Q: The target is a bacterial ubiquitin-like domain-containing protein, with this sequence: MNQHQHDSQNKMHLTILVDGIPKEEDFVSNLKVEEVIKMLLPPGEKQNWEKYILSDRENKLDTSKSLEDNGVKENDVLSLTQKDGGGGHLDF

The starting minibinder is: SEEEKERAIARLRMKINILIRLIQEVRKNYGKLSPKEKELYKKAYQVIQSLIMFYWRKIKELEAQ

A model of the two together, with the target as the first chain:
Amino acid sequence: MNQHQHDSQNKMHLTILVDGIPKEEDFVSNLKVEEVIKMLLPPGEKQNWEKYILSDRENKLDTSKSLEDNGVKENDVLSLTQKDGGGGHLDF
Amino acid sequence: SEEEKERAIARLRMKINILIRLIQEVRKNYGKLSPKEKELYKKAYQVIQSLIMFYWRKIKELEAQ
Repeated sequence: MNQHQHDSQNKMHLTILVDGIPKEEDFVSNLKVEEVIKMLLPPGEKQNWEKYILSDRENKLDTSKSLEDNGVKENDVLSLTQKDGGGGHLDF
Repeated sequence: SEEEKERAIARLRMKINILIRLIQEVRKNYGKLSPKEKELYKKAYQVIQSLIMFYWRKIKELEAQ
């Protein structure tokens, strides 16, 4: 292995369902879930990030842990939803 | 075959588009819903989202073949 090219961005490709719409994006694997949620929200909603949860099927991710610490893998499909089960667009 | 895979993906995308359109249609009228209707919508939304996730995952499985 050539040593002077060892540092590469450790990114994973994910699909996030936002209001039911699949959005494909790359995220740094050690990025905290809190930051992922903030990145997915529109600017005016980022301060309300705590109202939301990122889930893998029925498993809610721990927002204080990174994607990789939550066990998220390359090409996983996650959903962004409001914790109270709200429907529709994020600007409800 | 590649053609069969592409047709299967197209059908799945059509199912997803129908589900997305359904969410958007109800979204337009959400403010007019009674509290009981809003609760029913929330339950239906969870089911529809799960179906979209299911169909999207199948598309990704086919693309990985």

A: Every structure and binding outcome discussed here is computed, not measured.

Q: The first trial changes binder arginine 27 to lysine in helix 1 and arginine 57 to valine in helix 2. What happens?

A: The variant is expected to be a much stronger binder and becomes the parent. The starting design has no reliable placement, but now Lys27 forms a salt bridge with target Asp19, lies against His89, and hydrogen-bonds to the backbone of Leu90 and Phe92. Val57 only grazes target Val77. Neither substitution can be credited alone.

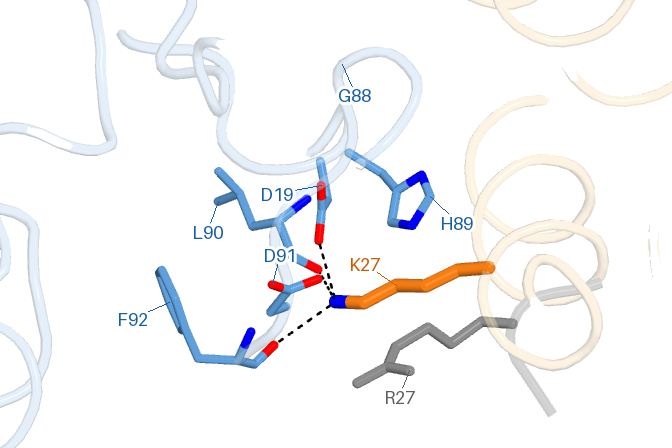
Arginine 27 to lysine near target Asp19, His89, Leu90 and Phe92, with the old side chain gray, the new one orange and target residues blue. Throughout, dashed lines are the polar contacts of just the one model drawn; the text follows the consensus of the predictions, so the two can differ.

Q: What about glutamine 46 to aspartate, in helix 2?

A: A much weaker binder is expected. Gln46 has no consistent contact, whereas Asp46 hydrogen-bonds to the target's Gly87 backbone. However, binder Tyr30 loses target Gly87 and His89, and Lys27 loses Leu90, which may outweigh that bond and Met53's added contacts.

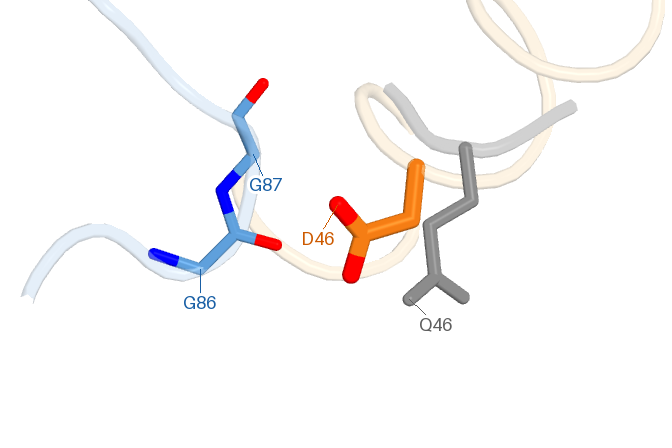
Glutamine 46 to aspartate, beside target Gly86 and Gly87.

Q: And glutamine 24 to asparagine, in helix 1?

A: This is expected to be a far weaker binder, with no dependable placement. Gln24 merely brushes target Asp19, so the contacts do not explain why shortening it costs so much.

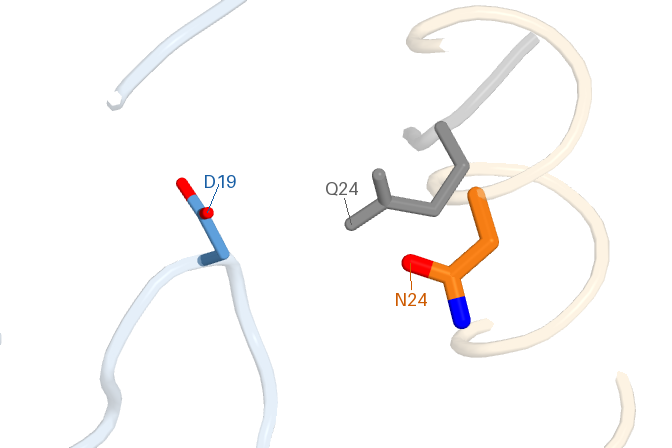
Glutamine 24 to asparagine, near target Asp19.

Q: How does valine 57 to phenylalanine fare?

A: Expect a much weaker binder. Val57 just reaches target Val77, and with phenylalanine the complex is no longer placed reliably. The starting arginine is also large, so room here may be limited.

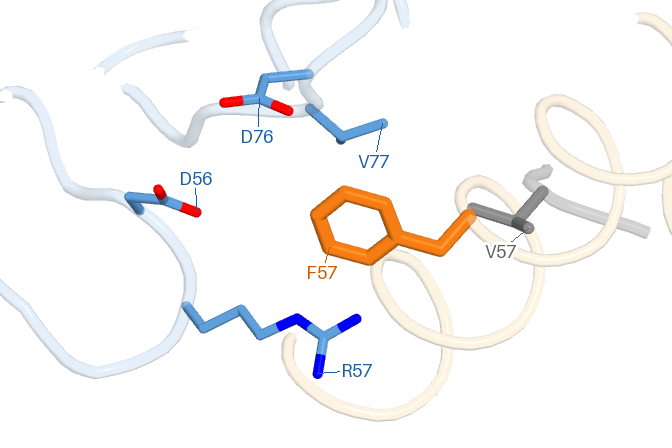
Valine 57 to phenylalanine, near target Asp56, Arg57, Asp76 and Val77.

Q: What does tryptophan 56 to phenylalanine do in helix 2?

A: It is expected to give a far weaker binder, without a convincing pose. Trp56 covers target Thr15, Pro22 and Glu24 and hydrogen-bonds to Thr15. Phenylalanine is smaller and lacks the ring NH, so both coverage and bonding probably matter.

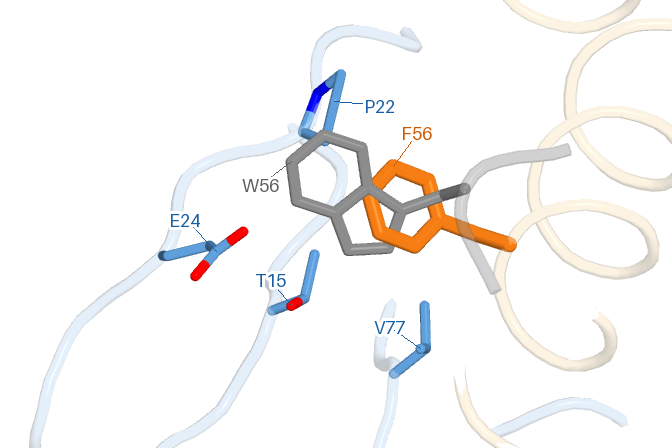
Tryptophan 56 to phenylalanine, among target Thr15, Pro22, Glu24 and Val77.

Q: Suppose helix 1 takes tyrosine 30 to arginine?

A: The expectation is a much weaker binder. Tyr30 rests against target Gly86, Gly87 and His89. Arg30 hydrogen-bonds to His89 and the Gly86 backbone, but a flat ring may suit the exposed glycine backbone better. Elsewhere contacts are traded, and binder Trp56 loses its bond to target Thr15.

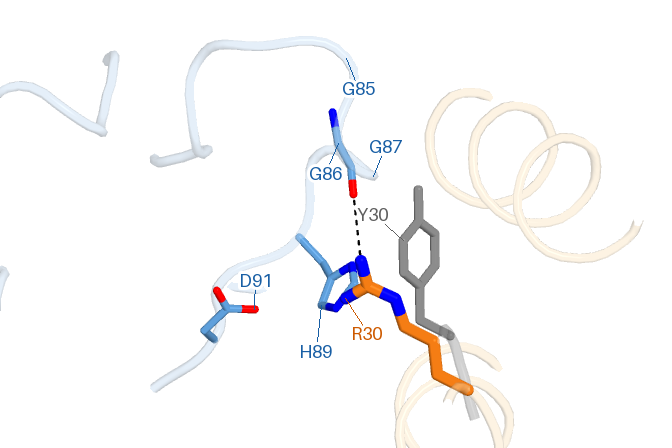
Tyrosine 30 to arginine, beside target Gly86, Gly87 and His89.

Q: What comes of glutamine 24 to valine?

A: A far weaker binder is expected, with no trustworthy placement. The light touch on target Asp19 again explains little. Valine and asparagine both favor helices less than glutamine, which might unsettle helix 1.

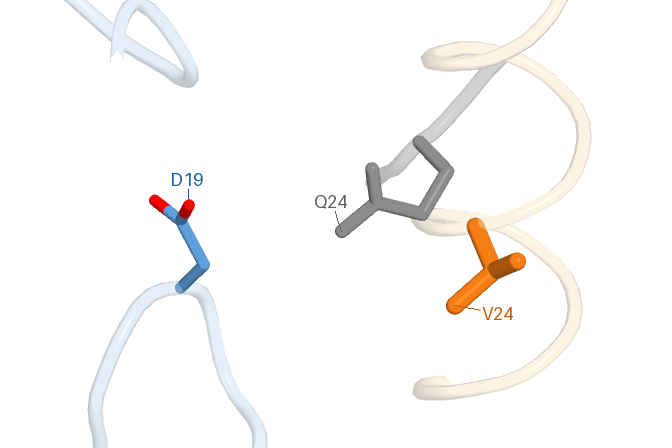
Glutamine 24 to valine, near target Asp19.

Q: How about lysine 42 to tyrosine, in helix 2?

A: That variant is expected to be a much weaker binder. Lys42 lies against target Gly87, while Tyr42 meets Asp84, Phe92 and, through a hydrogen bond, the Gln82 backbone. The pose moves, and binder Lys27 gives up target His89 and Leu90. New contacts around Phe92 apparently do not compensate.

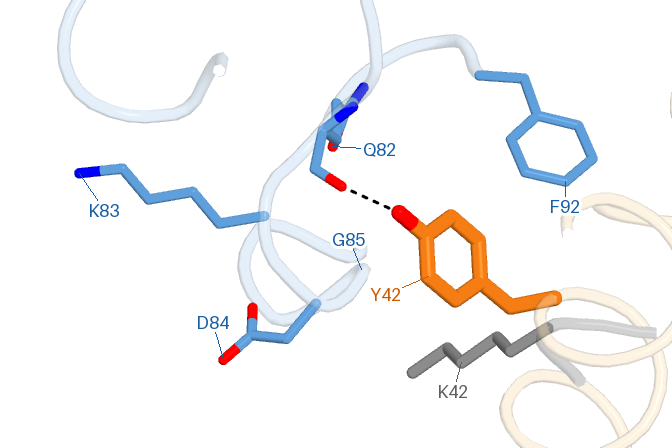
Lysine 42 to tyrosine near target Gln82, Asp84 and Phe92, with the old binder superimposed on the new pose.

Q: What if isoleucine 20 to tryptophan, in helix 1, comes with lysine 42 to arginine?

A: Together they are expected to make a far weaker binder. Ile20 sits against target Gly20 and Ile21, and Lys42 against Gly87, but the variant has no credible pose. Added bulk may be responsible, though this trial cannot separate the substitutions.

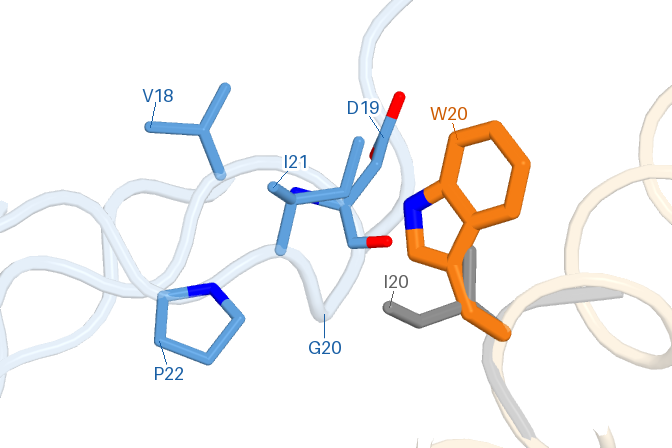
Isoleucine 20 to tryptophan near target Asp19, Gly20 and Ile21, with the variant overlaid on the parent's pose.

Q: And lysine 27 to tyrosine?

A: It is expected to be a much weaker binder. Tyr27 touches only target Phe92, giving up the Asp19 salt bridge and both backbone hydrogen bonds, and the binder shifts. Lysine's charged tip seems to tie the Asp19 loop to the target's tail as a neutral ring cannot.

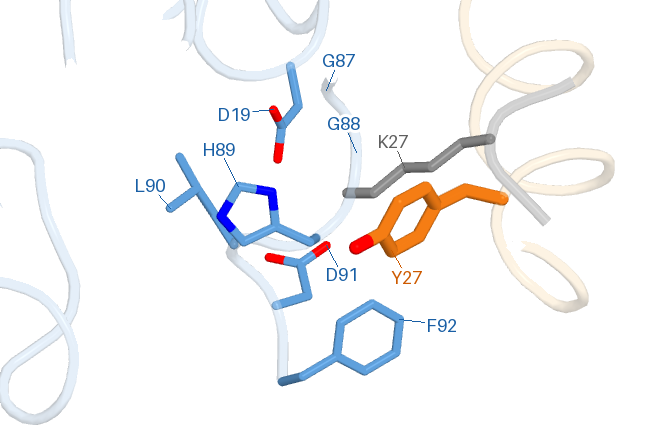
Lysine 27 to tyrosine, among target Asp19, His89, Leu90 and Phe92.

Q: What follows from tyrosine 41 to tryptophan, in helix 2?

A: A stronger binder is expected, and it becomes the parent. Tyr41 lies against target Gly87 and His89 and hydrogen-bonds to His89. Trp41 keeps the bond but not the packing, so the contacts do not explain the gain.

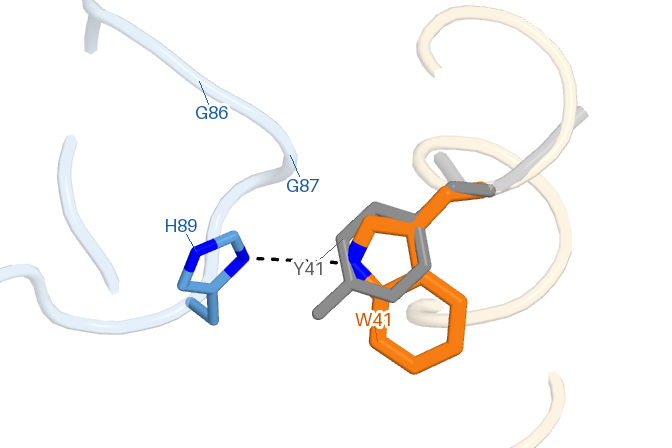
Tyrosine 41 to tryptophan, beside target Gly86, Gly87 and His89.

Q: How does glutamine 49 to leucine fare in the same helix?

A: It is expected to be a stronger binder and is carried forward. Gln49 skims target Leu17, Ser79 and Thr81, and Leu49 also skims Gly20. Binder Ile16 gains contact with target Pro22, and Trp41 with Gly87. A nonpolar side chain may settle more easily beside Leu17.

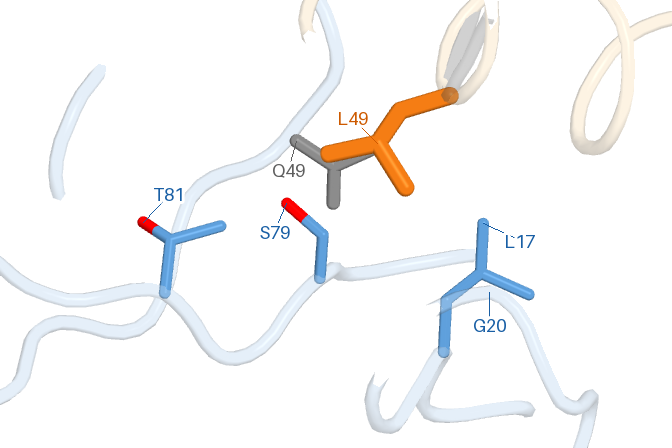
Glutamine 49 to leucine, near target Leu17, Gly20, Ser79 and Thr81.

Q: What about methionine 53 to aspartate, also in helix 2?

A: Expect a far weaker binder, with no reliable pose. Met53 nestles among target Leu17, Arg57, Val77, Leu78 and Ser79. Aspartate probably puts a short, charged group into a largely nonpolar patch, even with Arg57 nearby.

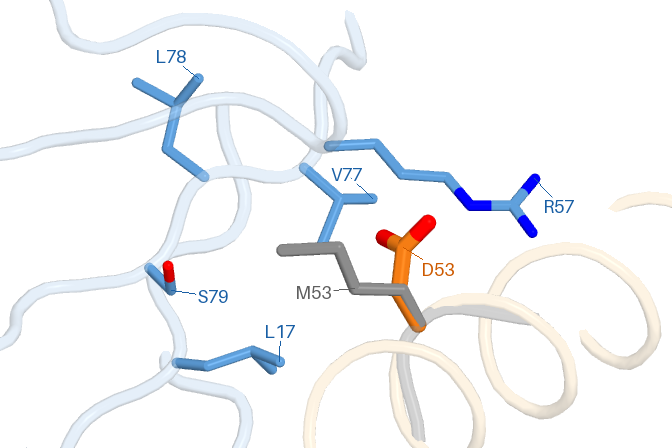
Methionine 53 to aspartate near target Leu17, Arg57, Val77, Leu78 and Ser79, with the variant overlaid on the parent's pose.

Q: And isoleucine 23 to alanine, in helix 1?

A: The result is expected to be a much weaker binder. Ile23 leans on target Asp19, whereas Ala23 makes no lasting contact. The pose changes and binder Lys27 loses target His89 and Leu90, suggesting that isoleucine's bulk steadies this region.

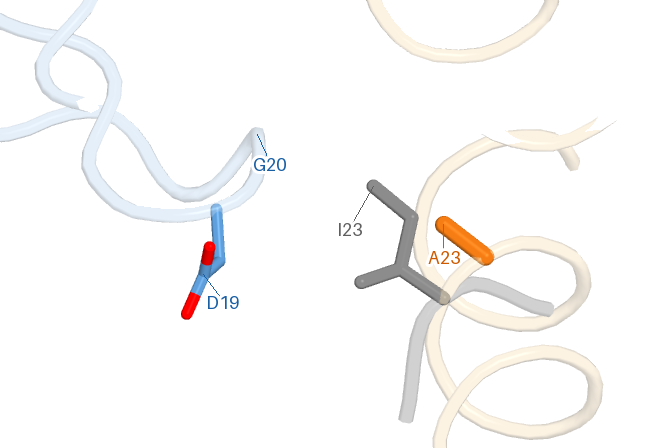
Isoleucine 23 to alanine, beside target Asp19 and Gly20.

Q: What does isoleucine 20 to tryptophan do alone?

A: A much weaker binder is expected. Trp20 keeps target Gly20 and Ile21, adding Pro22 and a hydrogen bond to the Gly20 backbone. Yet the binder moves, parting Ile16 from target Pro22, Ile23 from Asp19 and Lys27 from Leu90. The ring seems too large to fit without disturbing its neighbors.

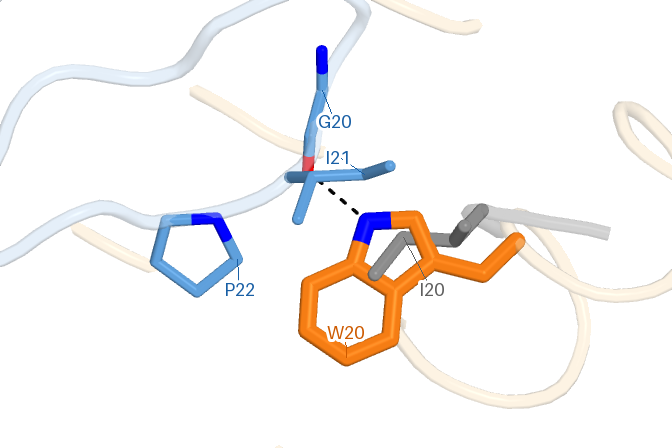
Isoleucine 20 to tryptophan, against target Gly20, Ile21 and Pro22.

Q: What if helix 2 combines isoleucine 52 to tyrosine with methionine 53 to aspartate?

A: The pair is expected to give a far weaker binder. Ile52 contacts target Leu17 and Gly20, next to Met53's patch, but the variant cannot be placed reliably. Asp53 does that alone, so tyrosine's own effect is unknown.

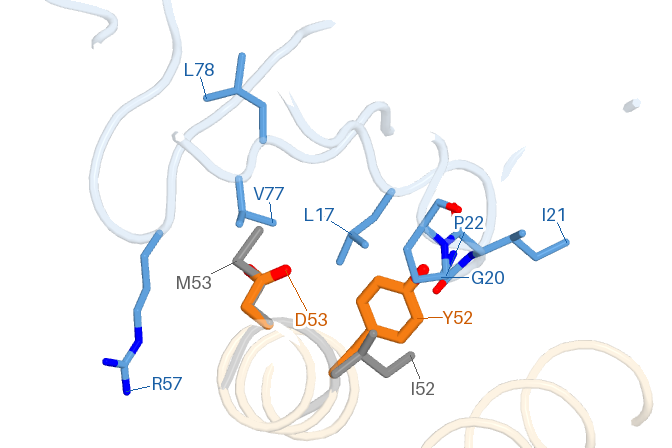
Isoleucine 52 to tyrosine and methionine 53 to aspartate near target Leu17, Gly20 and Val77, with the variant overlaid on the parent's pose.

Q: And isoleucine 20 to methionine with leucine 49 to asparagine?

A: This is expected to be a much weaker binder. Met20 adds target Pro22 to isoleucine's contacts, and Asn49 swaps leucine's light touches for a hydrogen bond to Ser79. Binder Ile16 loses target Pro22, and Tyr30 loses Gly86 and its bond to Gly87. These losses may outweigh the new contacts, but neither substitution is isolated.

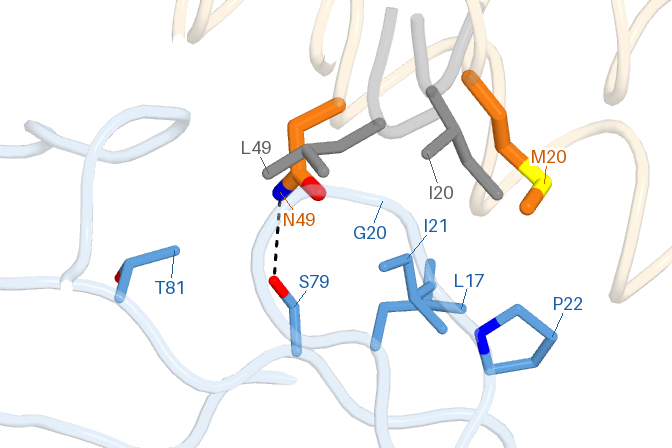
Isoleucine 20 to methionine and leucine 49 to asparagine, near target Leu17, Gly20, Pro22 and Ser79.

Q: Which design is best overall?

A: The parent carrying Lys27, Trp41, Leu49 and Val57, which has a confidently modelled interface and is expected to be a much stronger binder than the start: SEEEKERAIARLRMKINILIRLIQEVKKNYGKLSPKEKELWKKAYQVILSLIMFYWVKIKELEAQ

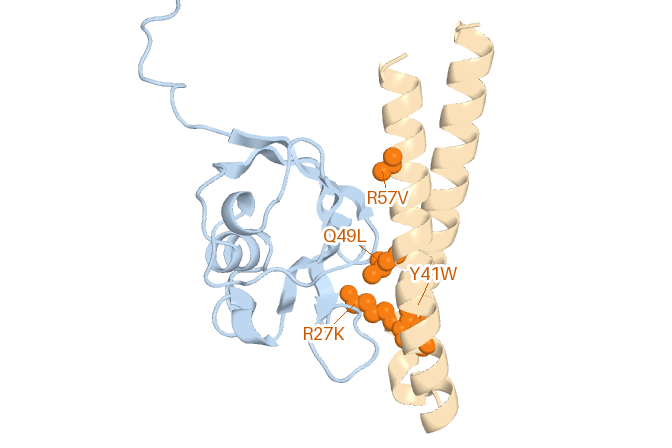
The final complex, with the target pale blue, the binder pale orange and side chains that differ from the start as orange spheres.

Q: What does this target want from a binder?

A: Along the target's strands, the predictions favor nonpolar side chains: binder Met53, Ile52 and Leu49 around target Leu17, and Ile16, Ile20 and Ile23 along the stretch from Asp19 to Pro22. Binder Trp56 adds a broad ring that hydrogen-bonds to target Thr15, and Lys60 pairs with target Glu24.

At the target's glycine-rich tail, they favor the aromatic binder residues Tyr30, Trp41 and Tyr45, with Lys42 alongside and Lys27 linking the tail to target Asp19.

They also favor keeping binder Gln24 and Val57, despite their faint contacts. They disfavor aspartate at binder positions 46 and 53, large rings at 20, 27, 42 and 57, and smaller side chains at 23 and 56. A new hydrogen bond seldom appears worth disturbing the existing contacts.